Target, a PemK/MazF family toxin from Erysipelotrichaceae: MKVEKGQVVYLKTENKNGKGHIQMGRRPFLVVSNDIGNRFSEFAMVVPLTTKLKKLSQPTHVVIDYNNSMVICEQIFTIRQSDIVKIECKISEFQMKFVDECLKNALGVV

Starting binder, a nanobody: QVQLQESGGGLVQAGGSLRLSCAASGNTSNIAALGWYRQAPGKEREFVAAINNDGMTVYADSVKGRFTISRDNAKNTVYLQMNSLKPEDTAVYYCASSSGEYWGQGTQVTVSS

A model of the two together, with the target as the first chain:
């Protein structure tokens, strides 16, 4: 499954009892890696979403129109694209501009 | 439903200034950000600036340092202060919600040389 920047995705998890059943994880993630990497790599970079709206003034946090979720841009994860079990939606280009600004803040770039 | 109403457009000489307003009405509780796009004749619509509910701002590179976006939460109104205007800034300016669902009708800005 190949993702695009701005997609909201869910990742697989294993059953916590060690039975090896693959289940959809409960936490959504936002794809933030560029589409060249997304197309040609087995990996993608994602940040988590939460409905717990805490520390909203932090410059690495931004609320988007998906389920009134806060994007936690300082928590950048590299994942295998084969671990993605669902592509839920793609947020607007407009919303991604704020996410990109928060990522710049998290990484200390201009 | 949400309605966005722009105002403040007009004709101005190069180097001049204008302030655009976007008043939002209706059920605005689900709108995370408001912003401005512009479209010149024969060109694609381009992003200008936006501000979210927490006061974070983003700008297109072509307007950084010249334009300032701000908001008045009591009036549900977003402002675009446009300074040092250039003929290249001539366009119809649209207010838009972050979801892309709501758009104003547009206000014409014309910058003469």
């Amino acid at each position: 499954m190949k993702v695009e920047k701005g997609q909201v995705v869910y990742l697989k998890t294993e059953n916590k009892n060690g039975k090896g059943h693959i289940q959809m994880g409960r936490r959504p993630f936002l794809v933030v890696s560029n589409d060249i990497g997304n197309r040609f790599s087995e990996f993608a970079m994602v940040v988590p979403l939460t409905t717990k709206l805490k520390k909203l003034s932090q410059p690495t946090h931004v609320v988007i129109d998906y389920n009134n979720s806060m994007v936690i841009c300082e928590q950048i994860f590299t994942i295998r694209q084969s671990d993605i079990v669902k592509i839920e939606c793609k947020i607007s280009e407009f919303q991604m501009k704020f996410v990109d600004e928060c990522l710049k803040n998290a990484l200390g770039v201009v | 439903q949400v309605q966005l109403q722009e105002s403040g457009g007009g004709l101005v000489q190069a180097g001049g200034s204008l302030r655009l307003s976007c008043a939002a009405s209706g059920n605005t509780s689900n709108i995370a950000a408001l912003g401005w796009y512009r479209q010149a004749p024969g060109k694609e619509r381009e992003f200008v600036a936006a501000i979210n509910n927490d006061g974070m701002t983003v700008y297109a590179d072509s307007v950084k340092g010249r334009f300032t976006i701000s908001r008045d939460n009591a009036k549900n109104t977003v402002y675009l202060q446009m300074n040092s205007l250039k003929p290249e800034d001539t366009a119809v300016y649209y207010c838009a919600s972050s979801s892309g669902e709501y758009w104003g009708q547009g206000t014409q800005v014309t910058v003469s040389s």

The site centres on a target helix bearing Phe94, Lys97, Phe98, Glu101 and Cys102, bordered by the Val62–Ile64 strand and the loop residues Asp65 and Ser92. The nanobody meets it with all three CDR loops and framework residues Tyr37 and Phe47. Numbering is sequential along each chain, not by an antibody scheme.

Nothing here is measured: every structure and every effect on binding comes from a model. Each candidate mutates the binder's parent sequence, the best design up to that point.

## Candidate 1

Verdict on Ala50Ile/Ile51Glu? In CDR2, Ala50 rests against the target's Phe94 and Phe98, while Ile51 only grazes Phe98.

Prediction: Strongly detrimental. The model finds no reliable binding mode. Isoleucine may be too large for the space beside the two rings, or glutamate may unsettle a hydrophobic position in the nanobody.

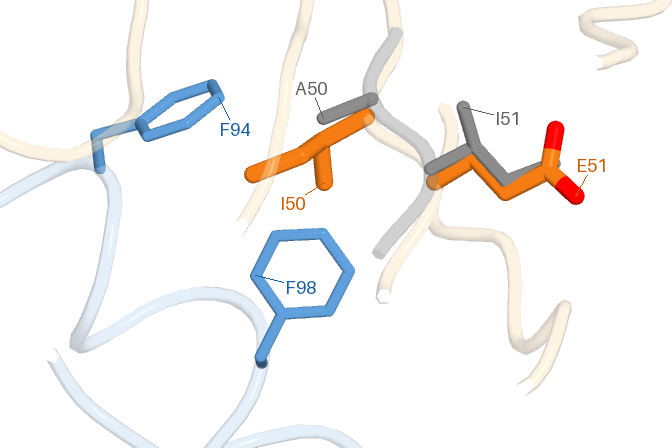
Ala50Ile/Ile51Glu, overlaid on the parent's pose by target Phe94 and Phe98, with old side chains gray, new ones orange and target residues blue. Dashes in these pictures mark polar contacts in a single prediction; the text follows the consensus of the predictions, so the two can differ.

## Candidate 2

True or false: Ala32Ile/Ser98Asn would boost predicted affinity? Ala32, in CDR1, hydrogen-bonds through its backbone to target Asp65. Ser98, in CDR3, bonds to target Asp65 and, through its backbone, Ser92, and touches Phe94.

Prediction: True, affinity goes up, and this becomes the parent sequence. Ile32 lies along the target's Val63, Ile64 and Asp65, while Asn98 keeps both bonds. Added hydrophobic contact plausibly outweighs the lost backbone bonds from binder positions 32 and 99 to Asp65, though neither mutation is tested alone.

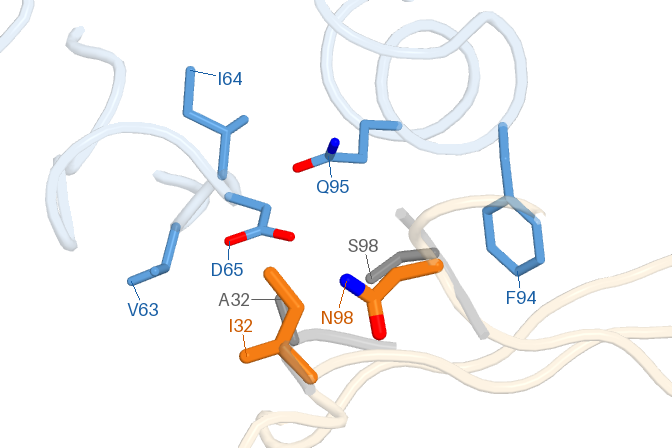
Ala32Ile/Ser98Asn with target Val63, Ile64, Asp65 and Phe94.

## Candidate 3

Does the model class Ile32Ala/Asn52Asp as affinity-enhancing, affinity-reducing or neutral? Ile32 covers the target's Val63 to Asp65, and Asn52, in CDR2, leans on target Phe98.

Prediction: Strongly affinity-reducing, with no dependable pose. The starting design docks with alanine at 32, so suspicion falls on placing a negative charge beside an aromatic ring.

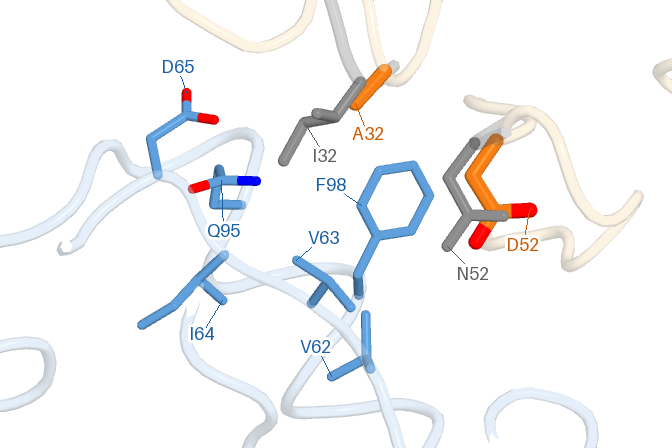
Ile32Ala/Asn52Asp near target Val63, Ile64, Asp65 and Phe98.

## Candidate 4

Verdict on Ala33Pro/Val58Ile? Ala33, in CDR1, touches the target's Phe94 and Phe98. Val58, in CDR2, sits against target Lys97, Phe98 and Glu101.

Prediction: Strongly detrimental. Ile58 keeps valine's partners, but Pro33 loses Phe98, and binder Ile32 leaves target Ile64 and Asp65. New hydrogen bonds from binder Asn52 and Asp54 to the target's Val63 backbone do not compensate. Proline's rigid ring may reshape CDR1.

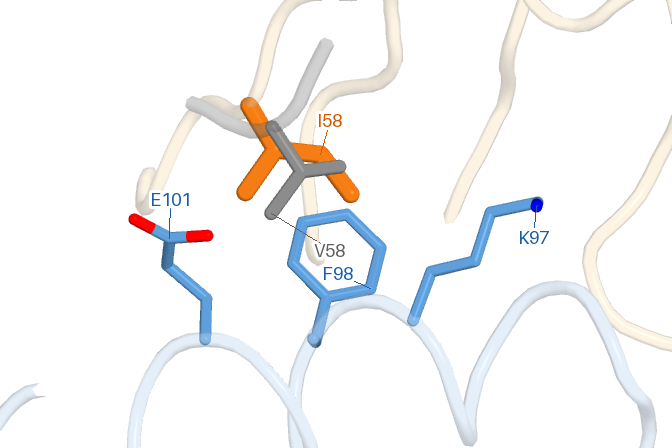
Val58Ile beside target Lys97, Phe98 and Glu101.

## Candidate 5

True or false: Leu34Val/Ser99Val would raise predicted affinity? Leu34, in CDR1, only brushes target Phe94, and Ser99, in CDR3, is marginally near target Asp65 and Ser92.

Prediction: False; affinity stays about level, and the parent sequence stands. Both valines remain peripheral, which probably explains the tolerance. Binder Asn98 trades its bond to target Ser92 for contact with Gln95.

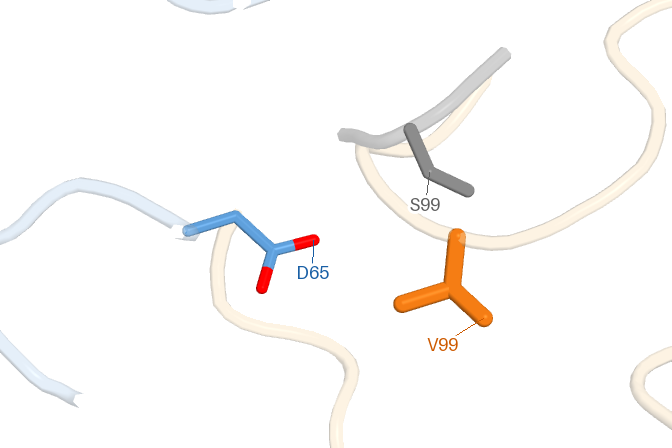
Ser99Val near target Asp65.

## Candidate 6

Is Asn52Tyr/Asp54Glu expected to enhance affinity, reduce it or leave it unchanged? Asn52 contacts the target's Phe98, and Asp54, also in CDR2, skims target Leu56 and Val63.

Prediction: Strongly affinity-reducing. No convincing complex forms. Tyrosine might suit a phenylalanine neighbour, but it probably needs more room than this position offers. The longer acid at 54 could also contribute.

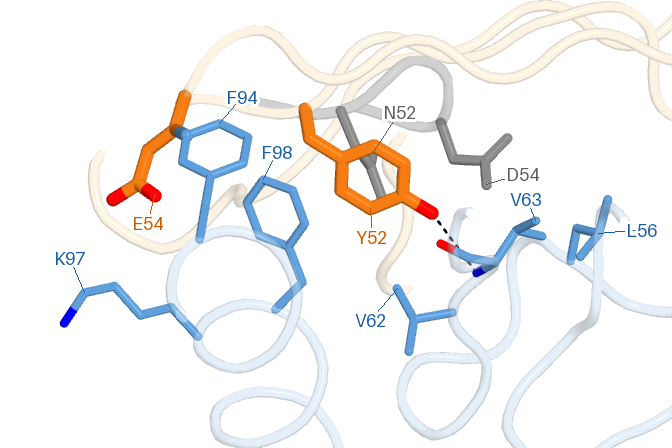
Asn52Tyr/Asp54Glu with target Leu56, Val63 and Phe98.

## Candidate 7

Verdict on Ile32Phe/Gly35Trp? Ile32 rests on the target's Val63 to Asp65, and Gly35, at the end of CDR1, lies just within reach of target Phe94.

Prediction: Strongly detrimental. The binder cannot be placed with confidence. Tryptophan where there was no side chain could well crowd Phe94, and a rigid ring at 32 may fit the strand poorly.

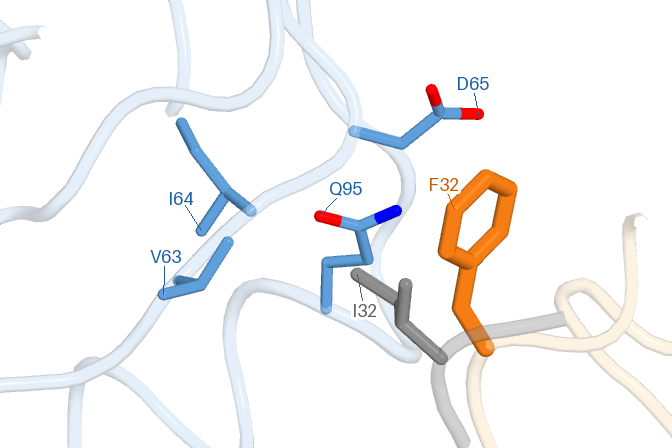
Ile32Phe beside target Val63, Ile64 and Asp65.

## Candidate 8

True or false: Asn52Thr/Asn98Ser would improve predicted affinity? Asn52 touches target Phe98, while Asn98 hydrogen-bonds to target Asp65 and Ser92.

Prediction: False; affinity goes down. Thr52 still meets Phe98, and Ser98 keeps both bonds while adding contact with target Phe94. These contacts do not explain the decline.

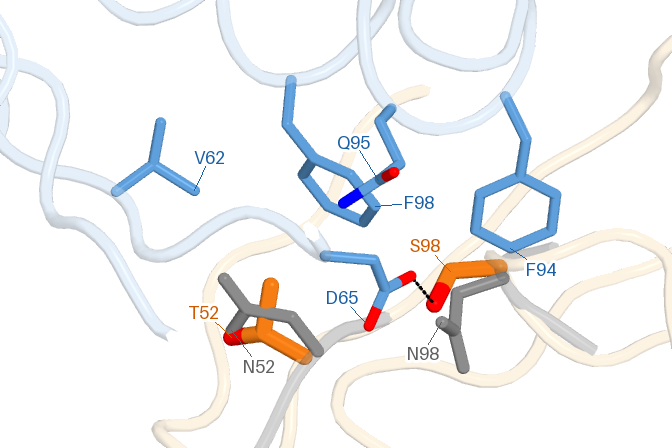
Asn52Thr/Asn98Ser with target Asp65, Phe94 and Phe98.

## Candidate 9

How does the model class Gly35Asn/Val58Leu: affinity-enhancing, affinity-reducing or neutral? Gly35 is at the edge of target Phe94, and Val58 nestles among target Lys97, Phe98 and Glu101.

Prediction: Strongly affinity-reducing, leaving no trustworthy pose. Asparagine may force a polar group against Phe94, and leucine's longer, differently branched side chain may sit badly on the helix.

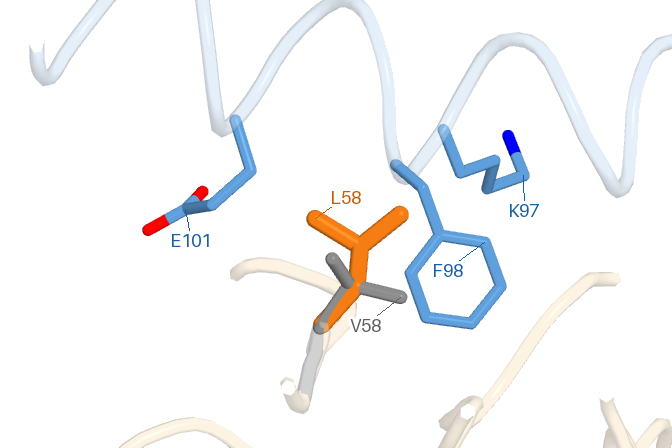
Val58Leu, superposed on the parent's pose, by target Lys97, Phe98 and Glu101.

## Candidate 10

Verdict on Asp54Phe/Asn98Tyr? Asp54 makes glancing contact with target Leu56 and Val63, and Asn98 bonds to target Asp65 and Ser92.

Prediction: Detrimental. Phe54 reaches Leu56. Tyr98 gives up Asp65, bonds to the target's Val63 backbone and touches Ile64, Phe94, Gln95 and Phe98. However, binder Ile32 loses Ile64 and Asp65, and binder Ala33 loses Phe94, so the new bulk seems to displace CDR1.

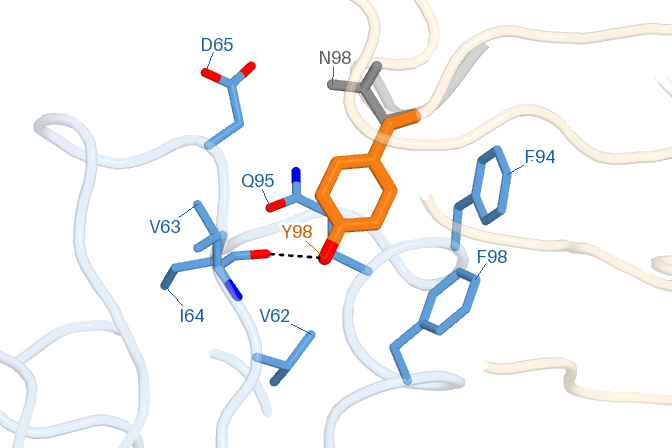
Asn98Tyr among target Val63, Ile64, Phe94, Gln95 and Phe98.

## Candidate 11

True or false: Leu34Met/Ala50Gly would strengthen predicted binding? Leu34 grazes target Phe94, while Ala50 presses on target Phe94 and Phe98.

Prediction: True, affinity goes up, and both mutations enter the parent sequence. Met34 stays peripheral, and Gly50 now only brushes the rings. No new contact explains the gain. Removing a methyl group may let the rings settle, or methionine may fit the nanobody's interior better.

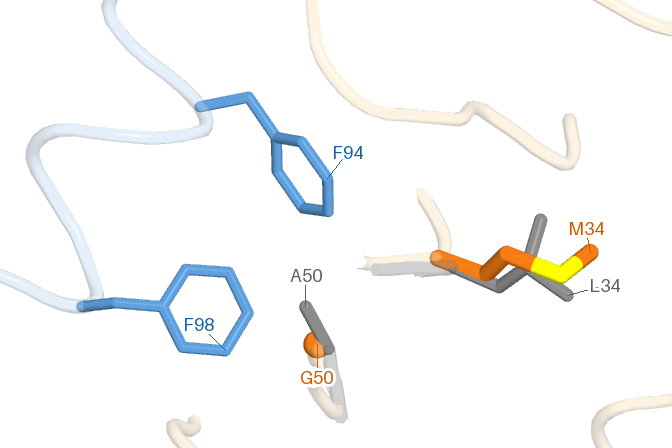
Leu34Met/Ala50Gly facing target Phe94 and Phe98.

## Candidate 12

Is Met56Val/Asn98Ser predicted to be affinity-enhancing, affinity-reducing or neutral? Met56, in CDR2, stretches across the target's Phe98, Glu101 and Cys102. Asn98 bonds to target Asp65 and Ser92.

Prediction: Strongly affinity-reducing. Val56 hardly reaches Phe98 and Glu101 and misses Cys102, while Ser98 keeps only the backbone bond to Ser92. Losing methionine's long, flexible hydrophobic reach is a likely cost.

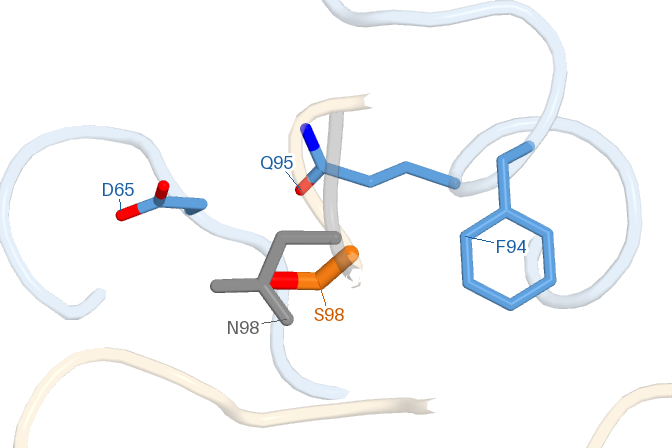
Asn98Ser near target Asp65, Phe94 and Gln95.

## Candidate 13

Verdict on Asn98Ser/Gly100Leu? Asn98 hydrogen-bonds to target Asp65 and Ser92, and Gly100, in CDR3, has no lasting contact with the target.

Prediction: Beneficial, and this is the new parent sequence. Leu100 covers target Ser92, Glu93 and Phe94, and binder Tyr37 gains a hydrogen bond to Glu93. Ser98 loses Asp65 but touches Phe94, while binder Ile32 loses Val63 and Ala33 loses Phe94. Since Asn98Ser also appears in two losing candidates, leucine probably drives the gain.

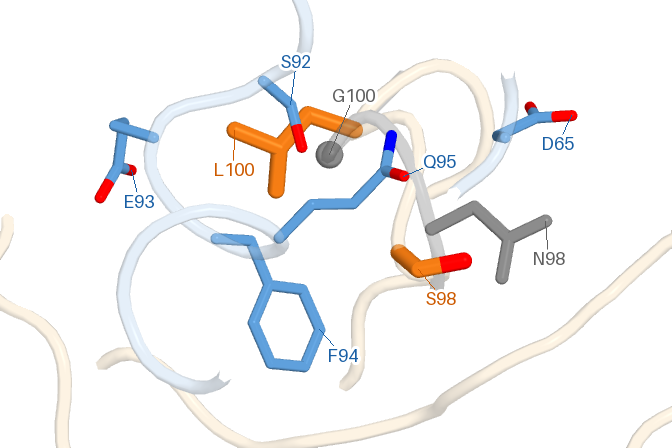
Asn98Ser/Gly100Leu with target Asp65, Ser92, Glu93 and Phe94.

## Candidate 14

True or false: Gly35Ala/Ser99Asp would boost predicted affinity? Gly35 skims target Phe94, and Ser99 lies loosely beside target Asp65, Ser92 and Gln95.

Prediction: False; affinity falls sharply. Asp99 sits near Asp65, where like charges should repel. Ala35 touches Phe94, but binder Tyr37 loses both Phe94 and target Glu93, suggesting that even a methyl group shifts the fit.

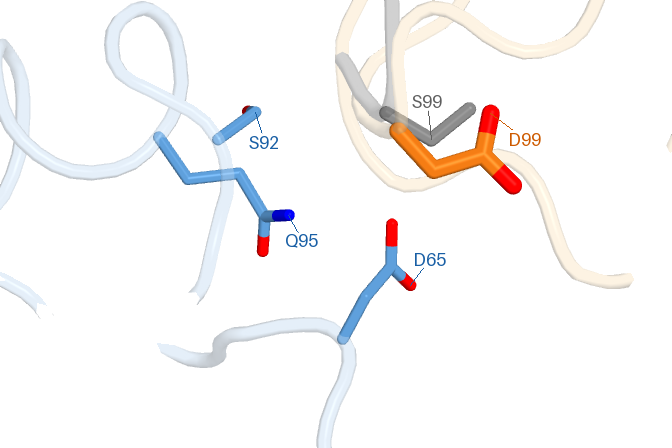
Ser99Asp near target Asp65, Ser92 and Gln95.

## Candidate 15

Would the model call Gly50Ser/Leu100Val affinity-enhancing, affinity-reducing or neutral? Gly50 lies lightly against target Phe94 and Phe98, and Leu100 spans target Ser92 to Phe94.

Prediction: Strongly affinity-reducing. No credible docking emerges. Serine brings a hydroxyl toward two nonpolar rings, and valine may lack leucine's reach. Either could be responsible.

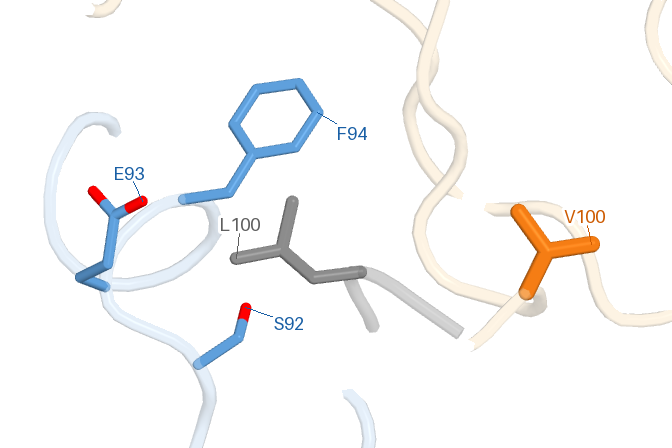
Leu100Val, placed on the parent's pose, by target Ser92, Glu93 and Phe94.

## Candidate 16

Verdict on Ile32Arg/Gly35Ala? Ile32 contacts target Ile64 and Asp65, and Gly35 is only just in touch with target Phe94.

Prediction: Strongly detrimental. Arg32 forms no salt bridge with Asp65, instead touching target Val63 and hydrogen-bonding to Asn68. Ala35 meets Phe94, and binder Tyr37 again loses its packing against target Glu93 and Phe94. That repeated loss points toward Ala35, without clearing arginine.

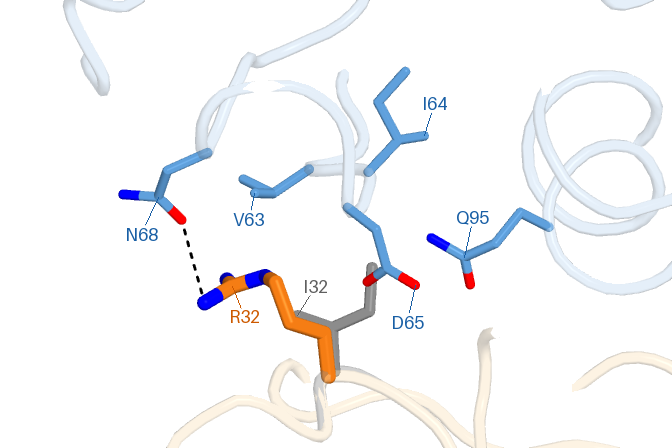
Ile32Arg with target Val63, Ile64, Asp65 and Asn68.

## Candidate 17

True or false: Ile51Ala/Ser98Met would increase predicted affinity? Ile51 brushes target Phe98. Ser98 touches target Phe94 and bonds through its backbone to Ser92.

Prediction: False; affinity goes down. Met98 keeps that bond and reaches target Ile64, Asp65, Gln95 and Phe98, while binder Ile32 slides from Ile64 to Val63. Like tyrosine earlier, methionine may compete with CDR1 for space. Ala51 stays peripheral but could weaken the nanobody's own packing.

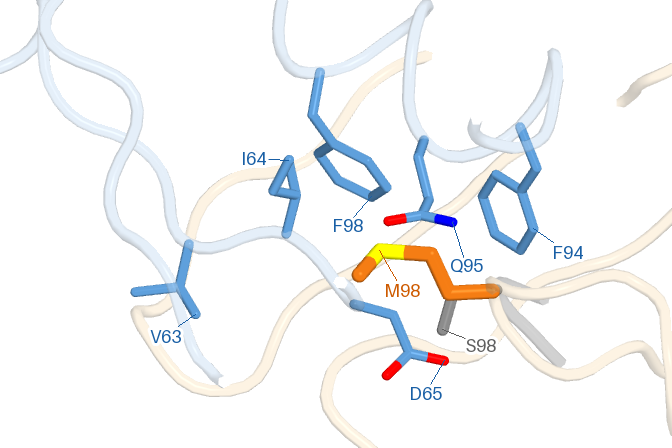
Ser98Met among target Ile64, Asp65, Gln95 and Phe98.

## Candidate 18

Is Val58Thr/Leu100Ile affinity-enhancing, affinity-reducing or neutral in the model? Val58 meets target Lys97, Phe98 and Glu101, and Leu100 lies over target Ser92 to Phe94.

Prediction: Strongly affinity-reducing. Thr58 keeps its neighbours and adds a hydrogen bond to Glu101, but Ile100 makes no stable contact. Binder Tyr37 loses target Glu93, and Ile32 loses Asp65. Isoleucine, like valine, branches close to the backbone, which may not suit position 100.

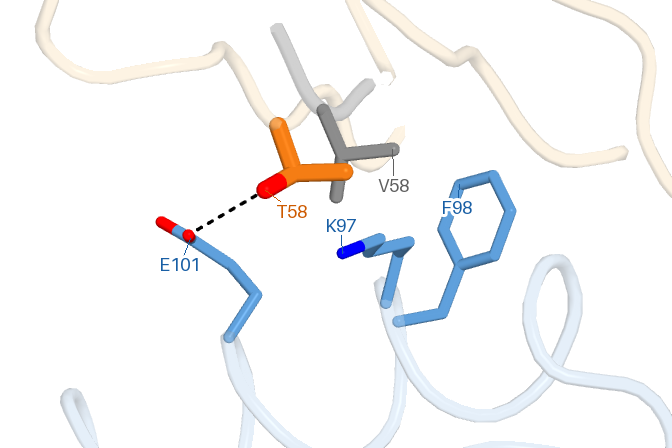
Val58Thr beside target Lys97, Phe98 and Glu101.

## Candidate 19

Verdict on Gly50Ser/Ser98Ile? Gly50 grazes target Phe94 and Phe98, while Ser98 touches Phe94 and bonds to target Ser92.

Prediction: Strongly detrimental. The nanobody docks differently. Ser50 bonds to the target's Ile76 backbone and touches Phe77, while Ile98 meets target Leu11, Phe29 and Phe77 and bonds through its backbone to Glu14. These contacts probably reflect a poor fit at the original site.

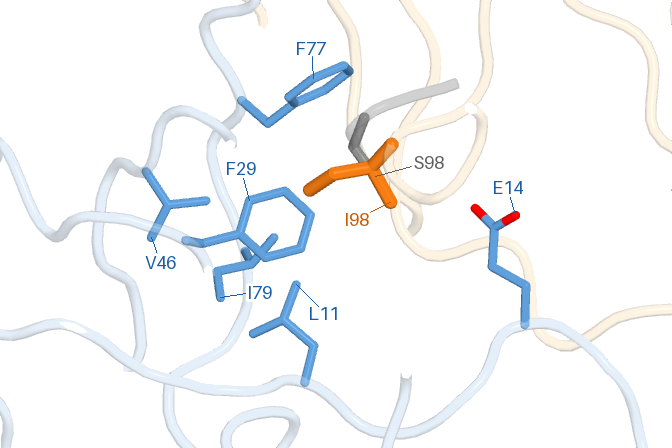
Ser98Ile near target Leu11, Glu14, Phe29 and Phe77, with the parent binder overlaid on the new pose.

## What the target wants

The best design is candidate 13: QVQLQESGGGLVQAGGSLRLSCAASGNTSNIIAMGWYRQAPGKEREFVAGINNDGMTVYADSVKGRFTISRDNAKNTVYLQMNSLKPEDTAVYYCASSSLEYWGQGTQVTVSS

It carries Ala32Ile/Leu34Met/Ala50Gly/Gly100Leu, with position 98 back to serine. It is predicted to bind far better than the starting design, through a confidently modelled interface.

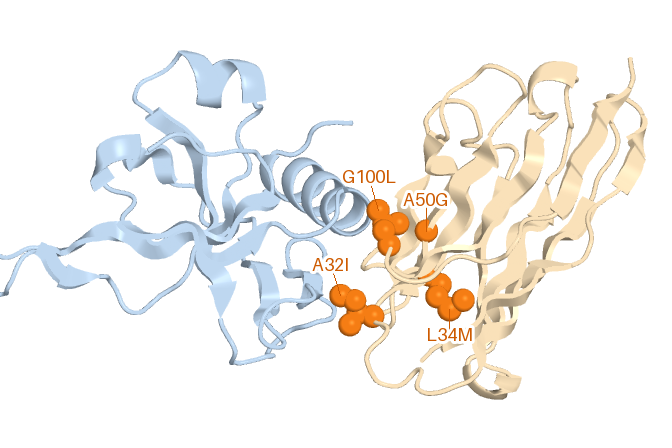
The final complex, with the target pale blue, the binder pale orange and side chains that differ from the start as orange spheres.

The predictions favor close, mostly hydrophobic cover of the target's Phe94 and Phe98. Binder Tyr37, Phe47, Ser98 and Leu100 surround Phe94, while Ala33, Asn52, Met56 and Val58 meet Phe98. Glycines at binder positions 35 and 50 appear to leave the rings room.

At the edges, the predictions favor a branched hydrophobe, Ile32, against target Ile64 and Asp65, and the long Met56 reaching target Cys102. They favor leucine at 100 over valine or isoleucine, accompanied by a hydrogen bond from Tyr37 to target Glu93. Binder position 98 does best with a small polar residue, serine or asparagine.

They disfavor any side chain tried at 35, bulk or a hydroxyl at 50, large residues at 98, an acid at 99 near target Asp65, and the replacements tried for Asn52 and Val58. Because the mutations come in pairs, each preference is an inference. Across the candidates, new contacts often fail to pay when established ones are displaced.